Substitutions in a minibinder against dynactin subunit 5

A glutamate on a helix near the C-terminus stood out in this site on Caenorhabditis dynactin subunit 5, placing a negative charge beside a largely hydrophobic surface. The starting design, a 71-residue minibinder, reached it with both a tyrosine and an arginine. All structures and outcomes described here were computed, and no affinity was measured.

Target sequence: MDLPIVYYDETEWAKTHTGNKVNKKHAIAGTQNILIAGKTIIEEGVTIRGDLATVKIGKYCVLKSRCNIRPCMKIFSKKPTMCNVMIGDYVFIEEECVVNAAQIYAFVHLGARAVLGNGCVIRECSRVLPDTVVPADALFPPYSTIGGNPAQVVGTEPRCTENLMMEAITMYYDNFVPKQRAIA

Starting binder sequence: MKKKHSKKELRIIVKLYQKLYEAIDDLAEEGIISKKEQKEARKALRKLFYALFGINIDDLILSGDYDSDYQ

Backbone model:
């Protein structure tokens, strides 16, 4: 059984020419500094502070409701600098996450209400469990199951994670369609 | 679709799915099955898990409902 088709209301959602599906109830600031590669879903209440620094988001990402993407400040060569935020392809971010990370690599899953501290790095194919609090500047290996407050590696994600995430998110995106009698 | 399983049971089900998914990918890597056959086998695996457990496995993986209780 394939994933169920989810129909969205075009009065509440916009679709860009690169296939991004964006809920109109968002708090996206500094749009000139926000780069989204395409086919990314952004739900209601998502905040992206592109006014603070560049925010780059890959293709086939899903940002669930009320996530907050906010560039952090770091000291580089004795100078405070706002850090760009780099989010890779096929990143699935559950509801109410707070993202002050410097980088989230591809195929990462963030569980609901996870807090990614200033300047942390989440490597590819990792899963951050719900309610996890990742400390500032933390760096974990790829294929990590990350949990707790403060966050620790609590397990290992399987070698199939890249393919599973790619396939599941692609299907999720393809099944999120406008209300126009599109029946699969 | 309603879940009928504890979170511990869901973790077991997801682990089983992942192992079988990896086995299918290994067969394709060894050239025993084609890329087309690999994709069809993945579809069949999803249908099997729906028949056995009543679960849309991709939805479970994306929702993370099996990830509770780590602190």
């Amino acid at each position: 059984m394939d994933l169920p088709i989810v129909y969205y209301d075009e009065t509440e959602w916009a679709k860009t020419h690169t296939g991004n599906k964006v809920n109109k109830k968002h708090a996206i600031a500094g749009t000139q500094n926000i780069l989204i590669a395409g086919k990314t879903i952004i739900e209601e209440g998502v905040t992206i502070r592109g006014d603070l620094a560049t925010v780059k988001i890959g293709k086939y990402c899903v940002l669930k409701s009320r996530c907050n993407i906010r560039p952090c400040m770091k000291i580089f060569s004795k100078k405070p600098t706002m850090c760009n935020v780099m989010i890779g392809d096929y990143v699935f971010i559950e509801e109410e996450c707070v993202v002050n990370a410097a980088q989230i690599y591809a195929f990462v899953h963030l569980g609901a209400r996870a807090v990614l501290g200033n300047g942390c790095v989440i490597r590819e194919c990792s899963r951050v469990l719900p309610d996890t609090v990742v400390p500032a500047d933390a760096l974990f290996p790829p294929y990590s199951t990350i949990g707790g407050n403060p966050a620790q590696v609590v397990g290992t994600e399987p070698r199939c994670t890249e393919n599973l995430m790619m396939e599941a998110i692609t299907m999720y995106y393809d099944n999120f369609v406008p209300k126009q009698r599109a029946i699969a | 679709m309603k879940k009928k399983h504890s979170k511990k049971e869901l973790r077991i089900i997801v682990k089983l799915y992942q192992k079988l998914y990896e086995a299918i990918d290994d067969l394709a890597e060894e050239g025993i099955i084609s890329k087309k056959e690999q994709k069809e086998a993945r579809k069949a695996l999803r249908k099997l898990f729906y028949a056995l457990f009543g679960i849309n496995i991709d939805d479970l993986i994306l929702s993370g409902d099996y990830d509770s209780d780590y602190q």

That glutamate was target E167, and its partners were binder Y21 and R46. The binder's first helix lay along target P158 to E167, its second reached target M1, and its third met target L3, F92, A168 and Y172. Its tail extended over target R127 and L129. Each variant was made from and compared with the baseline, the best design up to that point.

D67Y+Q71N came out ahead in the prediction. In the binder's tail, D67 had formed a salt bridge with target R127 and rested against R127, L129 and P130. The tyrosine lay against R127, L129 and T145 and hydrogen-bonded to R127 and E157, so its ring and hydroxyl may have suited this mixed surface. Binder N71 only grazed target P130 and D131, where Q71 had made no lasting contact, and binder Y66 lost its hydrogen bond to R127. Both substitutions were kept, with their separate contributions unknown.

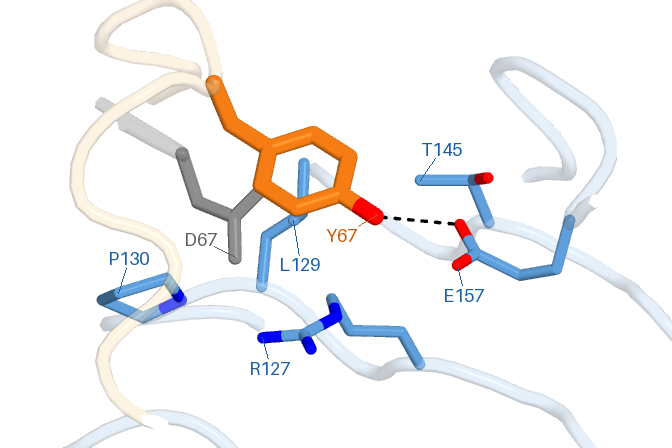
D67Y beside target R127, L129, P130, T145 and E157, with the old side chain in gray, the new one in orange and target residues in blue. Each close-up shows one of several predicted models, with close polar atoms joined by dashes; only those that persist from model to model count as bonds in the text.

With N56I, predicted affinity was higher. This binder loop position gave up a hydrogen bond to the backbone of target D2 and settled against M1 and L3, plausible partners for a nonpolar side chain. Binder K43 gained a salt bridge to D2, R46 a backbone hydrogen bond with M1, and Y21 a hydrogen bond to the backbone of target N163, although Y67 lost its bond to target R127. N56I joined the baseline.

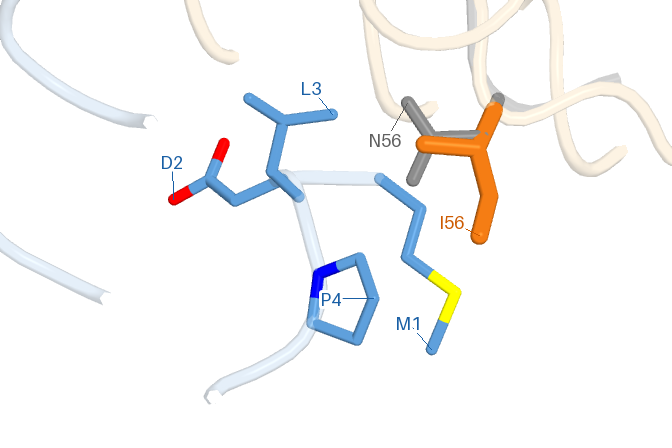
N56I with target M1, D2, L3 and P4.

D25N+D58R+Y66E+Y70Q was expected to be a much weaker binder and was set aside. In the baseline, binder D25 hydrogen-bonded to target N163 and D58 sat against target L3 and A168, while the two replaced tyrosines made little or no contact. The variant could not be placed reliably on the target. A long, charged arginine may have fitted poorly at position 58, but the cause remained open.

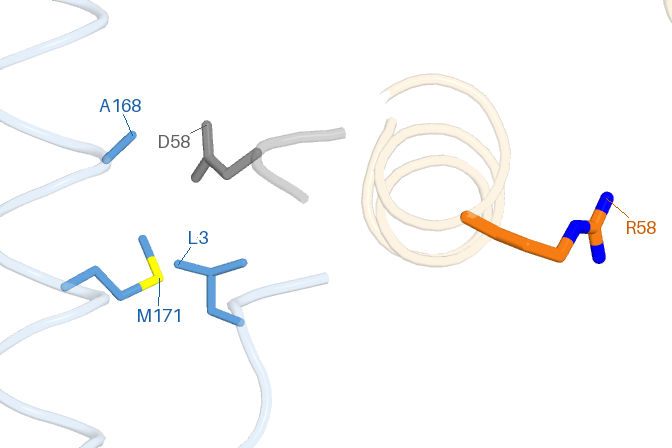
D58R laid onto the earlier design's pose, near target L3, A168 and M171.

Y17I+K47E+D58M+L62M fell far behind in the prediction. Binder Y17 had covered target L164, K47 had brushed M1, and D58 and L62 in the third helix had together met L3, F92, A168 and Y172. No dependable model of the new complex emerged, so the loss could not be traced to either methionine or to the other substitutions.

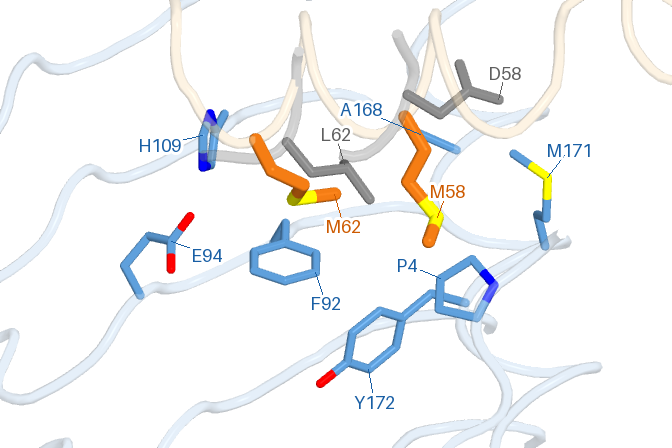
L62M+D58M among target P4, F92, E94, H109, A168, M171 and Y172.

D58W alone lowered predicted affinity. The tryptophan kept the aspartate's contacts with target L3 and A168 and also reached E167 and M171. However, binder R46 no longer lay against target M1 and M171, and K43 lost its salt bridge to target D2. The large ring appeared to have gained its extra surface at the expense of the second helix, and D58 stayed.

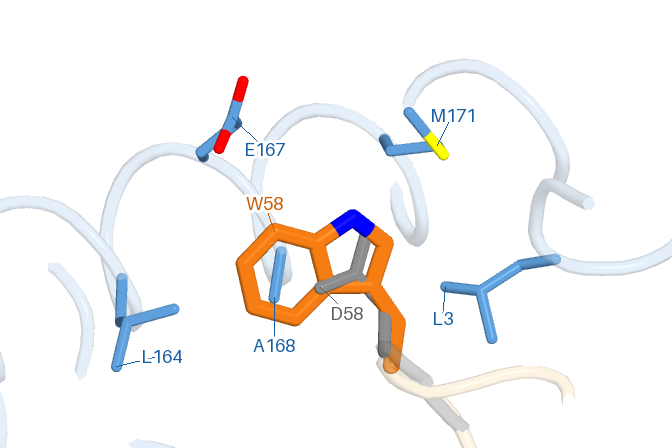
D58W with target L3, L164, E167, A168 and M171.

For E22R+Y50F+G64E+N71D, predicted affinity was far lower. Binder E22 had formed a salt bridge with target R159 and hydrogen bonds to the backbone of R159 and C160. Binder Y50 had rested on target M1, while G64 and N71 were peripheral. An arginine facing R159 would probably be repelled, but the variant's position was too uncertain to confirm this.

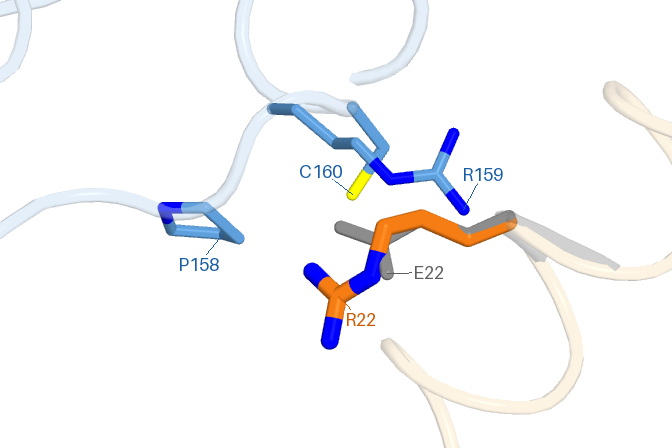
E22R laid onto the earlier design's pose, beside target P158, R159 and C160.

Q18E+D58L+D59L+Y67D came out far behind in the prediction. It put a charge where binder Q18 had met target P158 and C160, made two positions near target L3 nonpolar, and removed the tyrosine lying on target R127, L129 and T145. Without a trustworthy bound arrangement, none of these could be singled out.

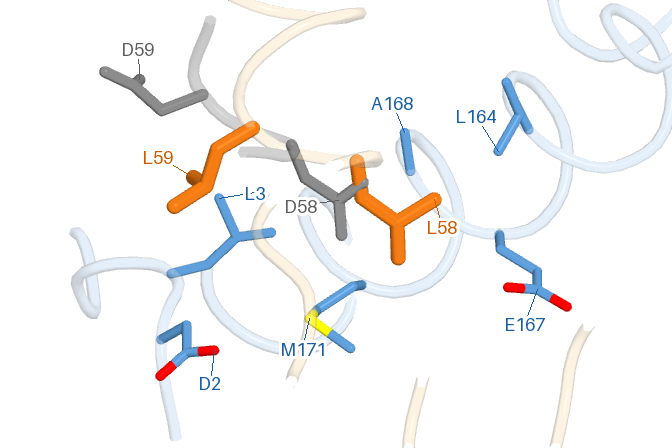
D58L+D59L with target D2, L3, L164, E167, A168 and M171.

D26T+R46A+D58N+L62M gave a much lower predicted affinity. Binder T26 lacked the aspartate's salt bridge to target R159, and A46 lacked the arginine's bridges to D2 and E167, retaining only a faint touch on M1. N58 merely skimmed target L3 and M171, and M62 traded Y172 for M165. Binder R42 and K43 also lost their salt bridges to E167 and D2. This broad loss of charge pairing was a likely contributor, though no substitution was isolated.

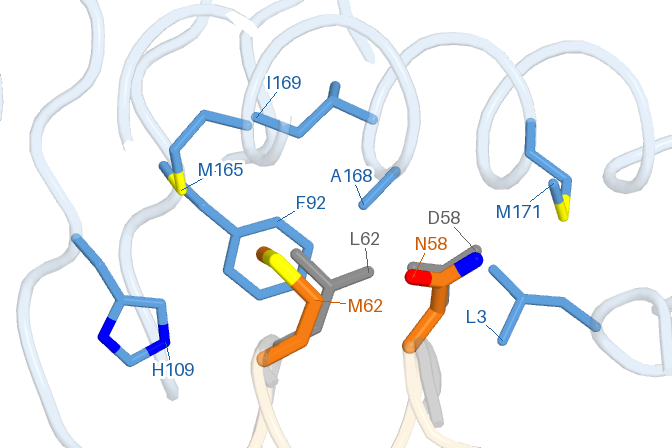
L62M+D58N among target L3, F92, H109, M165, A168, I169 and M171.

A far weaker binder was expected from Y21T+K47W+I56A+I61E. Binder Y21 had lain across target C160, N163, L164 and E167, hydrogen-bonding to E167 and the N163 backbone, a span that threonine could hardly cover. The variant also shrank binder I56 beside target M1 and L3, added bulk near M1 at position 47, and put a charge where I61 had met target L164. Any of these could have mattered, and the new contacts could not be modelled with confidence.

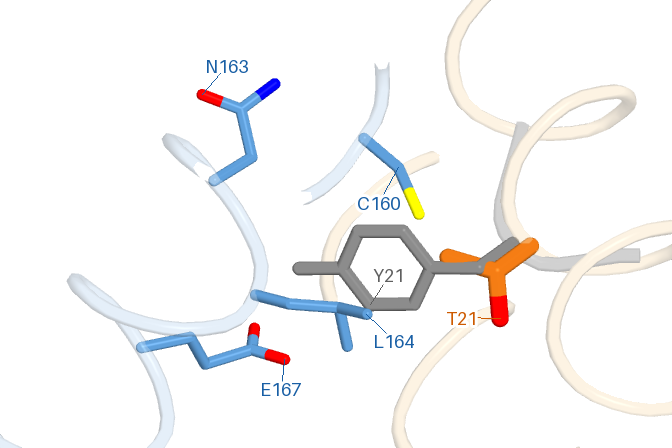
Y21T laid onto the earlier design's pose, with target C160, N163, L164 and E167.

I56D+D58L came out behind in the prediction. Binder D56 still met target M1 but no longer L3, and L58 lay against target E167 and M171 instead of L3 and A168. Both positions had thus let go of L3, and the new acid may have been unfavorable near target D2. Binder Y17 also left target L164 and R42 lost its bridge to E167, although R46 gained a hydrogen bond to the M1 backbone. The baseline was unchanged.

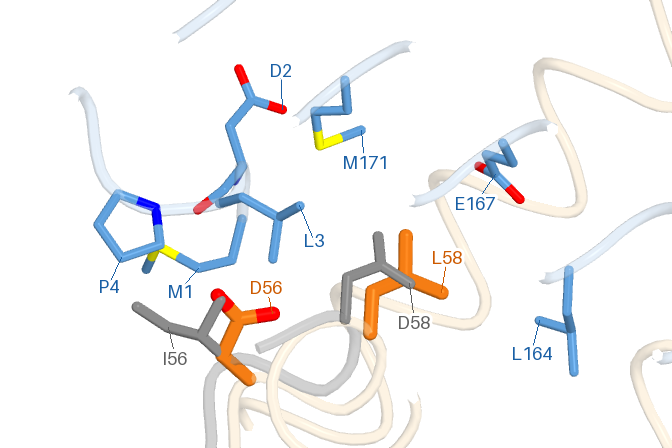
D58L+I56D with target M1, D2, L3, P4, L164, E167 and M171.

R46Y by itself made predicted affinity far lower. From the binder's second helix, the arginine had formed salt bridges with target D2 and E167, touched M1 and M171, and shared a backbone hydrogen bond with M1. The tyrosine only rested on target L3. Binder K43 lost its bridge to D2, Y50 its contact with M1, and Y21 its bond to the N163 backbone. A long, positive side chain therefore seemed important for linking the target's N-terminus to its helix.

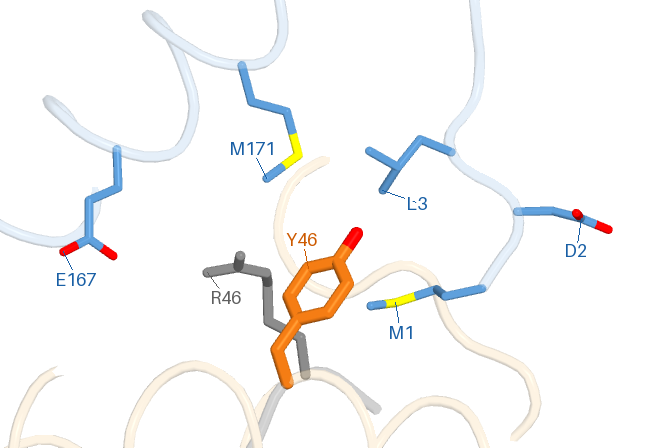
R46Y with target M1, D2, L3, E167 and M171.

K47D+I56N+D58L+I61L was expected to be a stronger binder and became the baseline. Binder D47 hydrogen-bonded to the backbone of target M1, which the lysine had scarcely reached. The restored N56 left target L3 but kept M1 and bonded to the D2 backbone again. L58 held L3 and A168 and added M171, while L61 preserved the isoleucine's contact with target L164 and backbone bond to R127. Elsewhere, binder N71 gained a hydrogen bond to target T132, Y67 lost its bond to E157, and R46 ceased to lie against M1 and M171.

Leucine at 58 had also appeared in variants that fell behind, and isoleucine at 56 had earlier been favored over asparagine, so the gain belonged to the combination. One reading was that L58 covered the nonpolar patch while polar side chains held the target's N-terminal backbone.

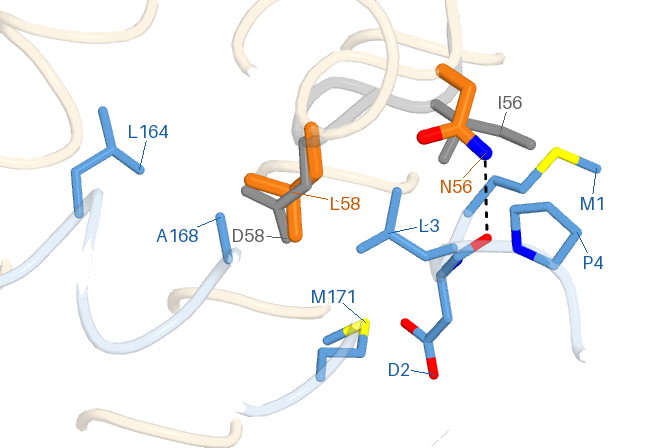
D58L+I56N with target M1, D2, L3, P4, L164, A168 and M171.

D26V+L62F finished far behind in the prediction. The valine could not replace the salt bridge from binder D26 to target R159. F62 kept the leucine's contacts with target L3, F92 and A168 and its backbone bond to H109, but met I169 in place of Y172. Binder E22 also lost its bridge to R159, and Y17 left target L164. Either a poorly fitting ring or the loosening around R159 could have contributed.

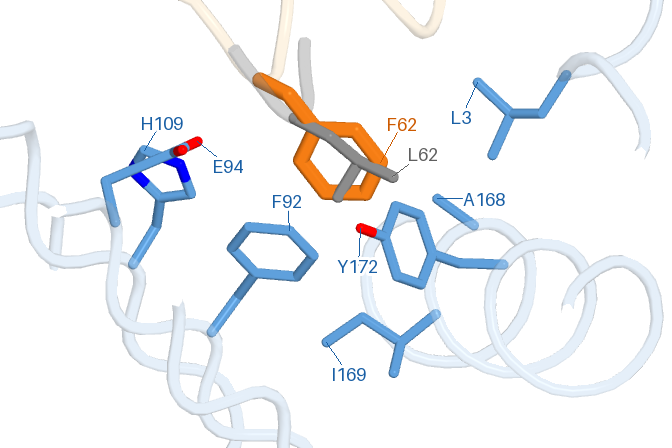
L62F among target L3, F92, E94, H109, A168, I169 and Y172.

Predicted affinity was much lower with Y17E+E22Q. Binder E17 made no stable contact where the tyrosine had covered target L164. Q22 stayed against target R159 and C160 but lost the salt bridge and the hydrogen bond to the R159 backbone. Between them, binder Y21 lost its close fit against C160, N163 and E167. Despite a few new contacts elsewhere, the first helix seemed less well seated.

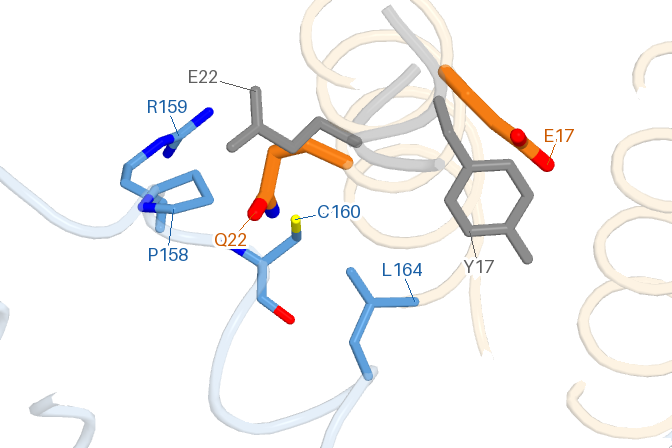
E22Q+Y17E with target P158, R159, C160 and L164.

Q18A+R46Y was expected to be a weaker binder. Binder A18 kept target P158 but no longer reached C160. Y46 lay against target M1 and hydrogen-bonded to its backbone, but the arginine's salt bridges to D2 and E167 were gone, as were those from binder R42 and K43. The drop was milder than for R46Y alone, perhaps because M1 stayed engaged, although the baselines differed.

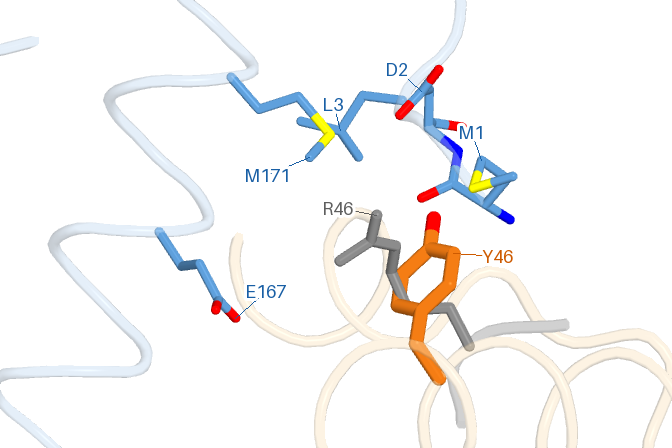
R46Y beside target M1, D2, L3, E167 and M171.

Y17I+R46P came out far behind in the prediction. Binder I17 did not keep the tyrosine's contact with target L164, and P46 touched M1 without the arginine's salt bridges or backbone bond. Proline may also have distorted the second helix. Binder Y67 regained its bond to target E157, but K43 lost its bridge to D2, and Y21 and L62 no longer lay against N163 and Y172, respectively.

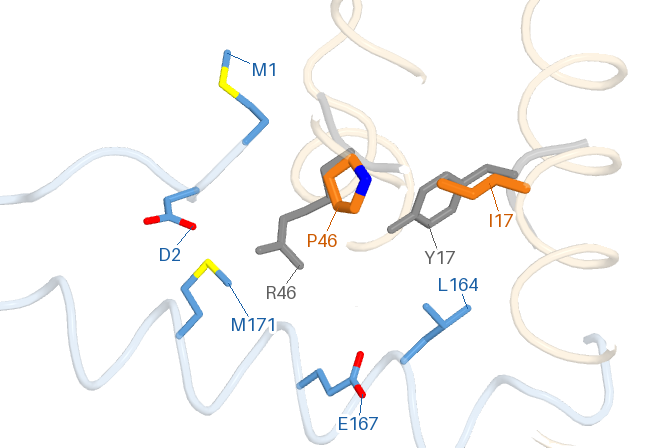
R46P+Y17I with target M1, D2, L164, E167 and M171.

D26E left predicted affinity essentially unchanged and was not adopted. The longer acid lost the salt bridge to target R159, binder E22 lost its own, and Y17 left target L164, while N71 picked up target D131. Those lost contacts were apparently dispensable here. Since they had also vanished in D26V+L62F, that variant's large drop probably had another source, possibly the phenylalanine.

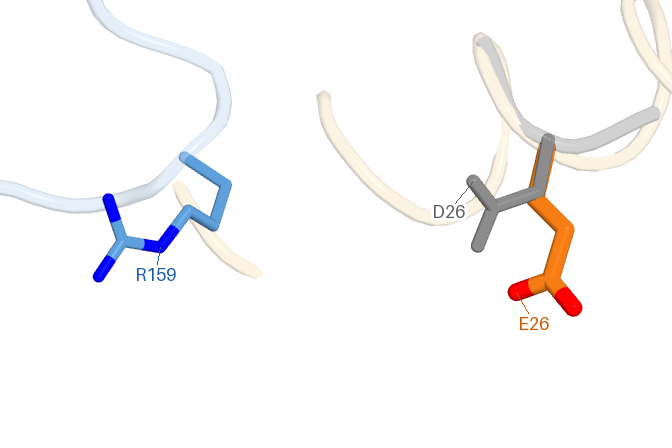
D26E beside target R159.

The best design overall was the one produced by K47D+I56N+D58L+I61L, and its predicted affinity was far higher than that of the start. It carried K47D+D58L+I61L+D67Y+Q71N, position 56 having returned to asparagine, and its interface was modelled with confidence.

Final binder sequence: MKKKHSKKELRIIVKLYQKLYEAIDDLAEEGIISKKEQKEARKALRDLFYALFGINILDLLLSGDYYSDYN

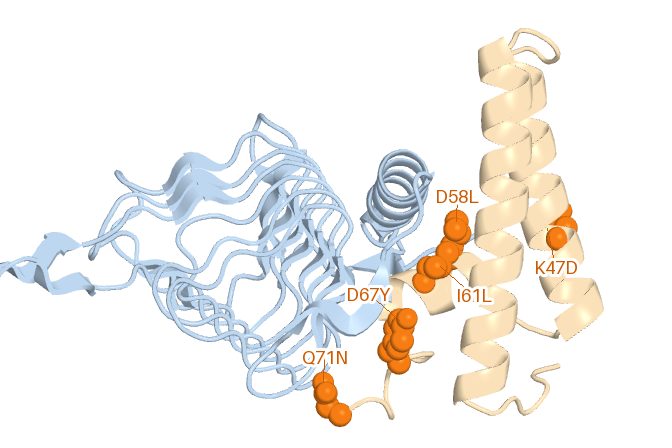
The whole final complex, with the target in pale blue, the binder in pale orange and side chains that differ from the start as orange spheres.

For this target, the predictions favored a binder that met E167 and D2 with positive charge. Binder R46 had the clearest support, with R42 and K43 alongside it, and every variant placing tyrosine, alanine or proline at 46 fell behind. On the first helix they favored keeping Y17 and Y21 over target L164 and E22 beside R159 and C160, although these were changed only in combinations. Binder position 26 accepted either acid.

On the third helix, the favored arrangement placed leucines at binder 58, 61 and 62 against target L3, F92, L164, A168, M171 and Y172, together with D47 and N56 bonding to the target's N-terminal backbone. Isoleucine was preferred at 56 in the earlier setting with D58. In the tail, Y67 over target R127, L129 and T145 was favored in company with N71. The predictions argued against tryptophan at 58 and, less certainly, against phenylalanine or methionine at 62, an acid at 17 or 56, and a positive charge facing target R159.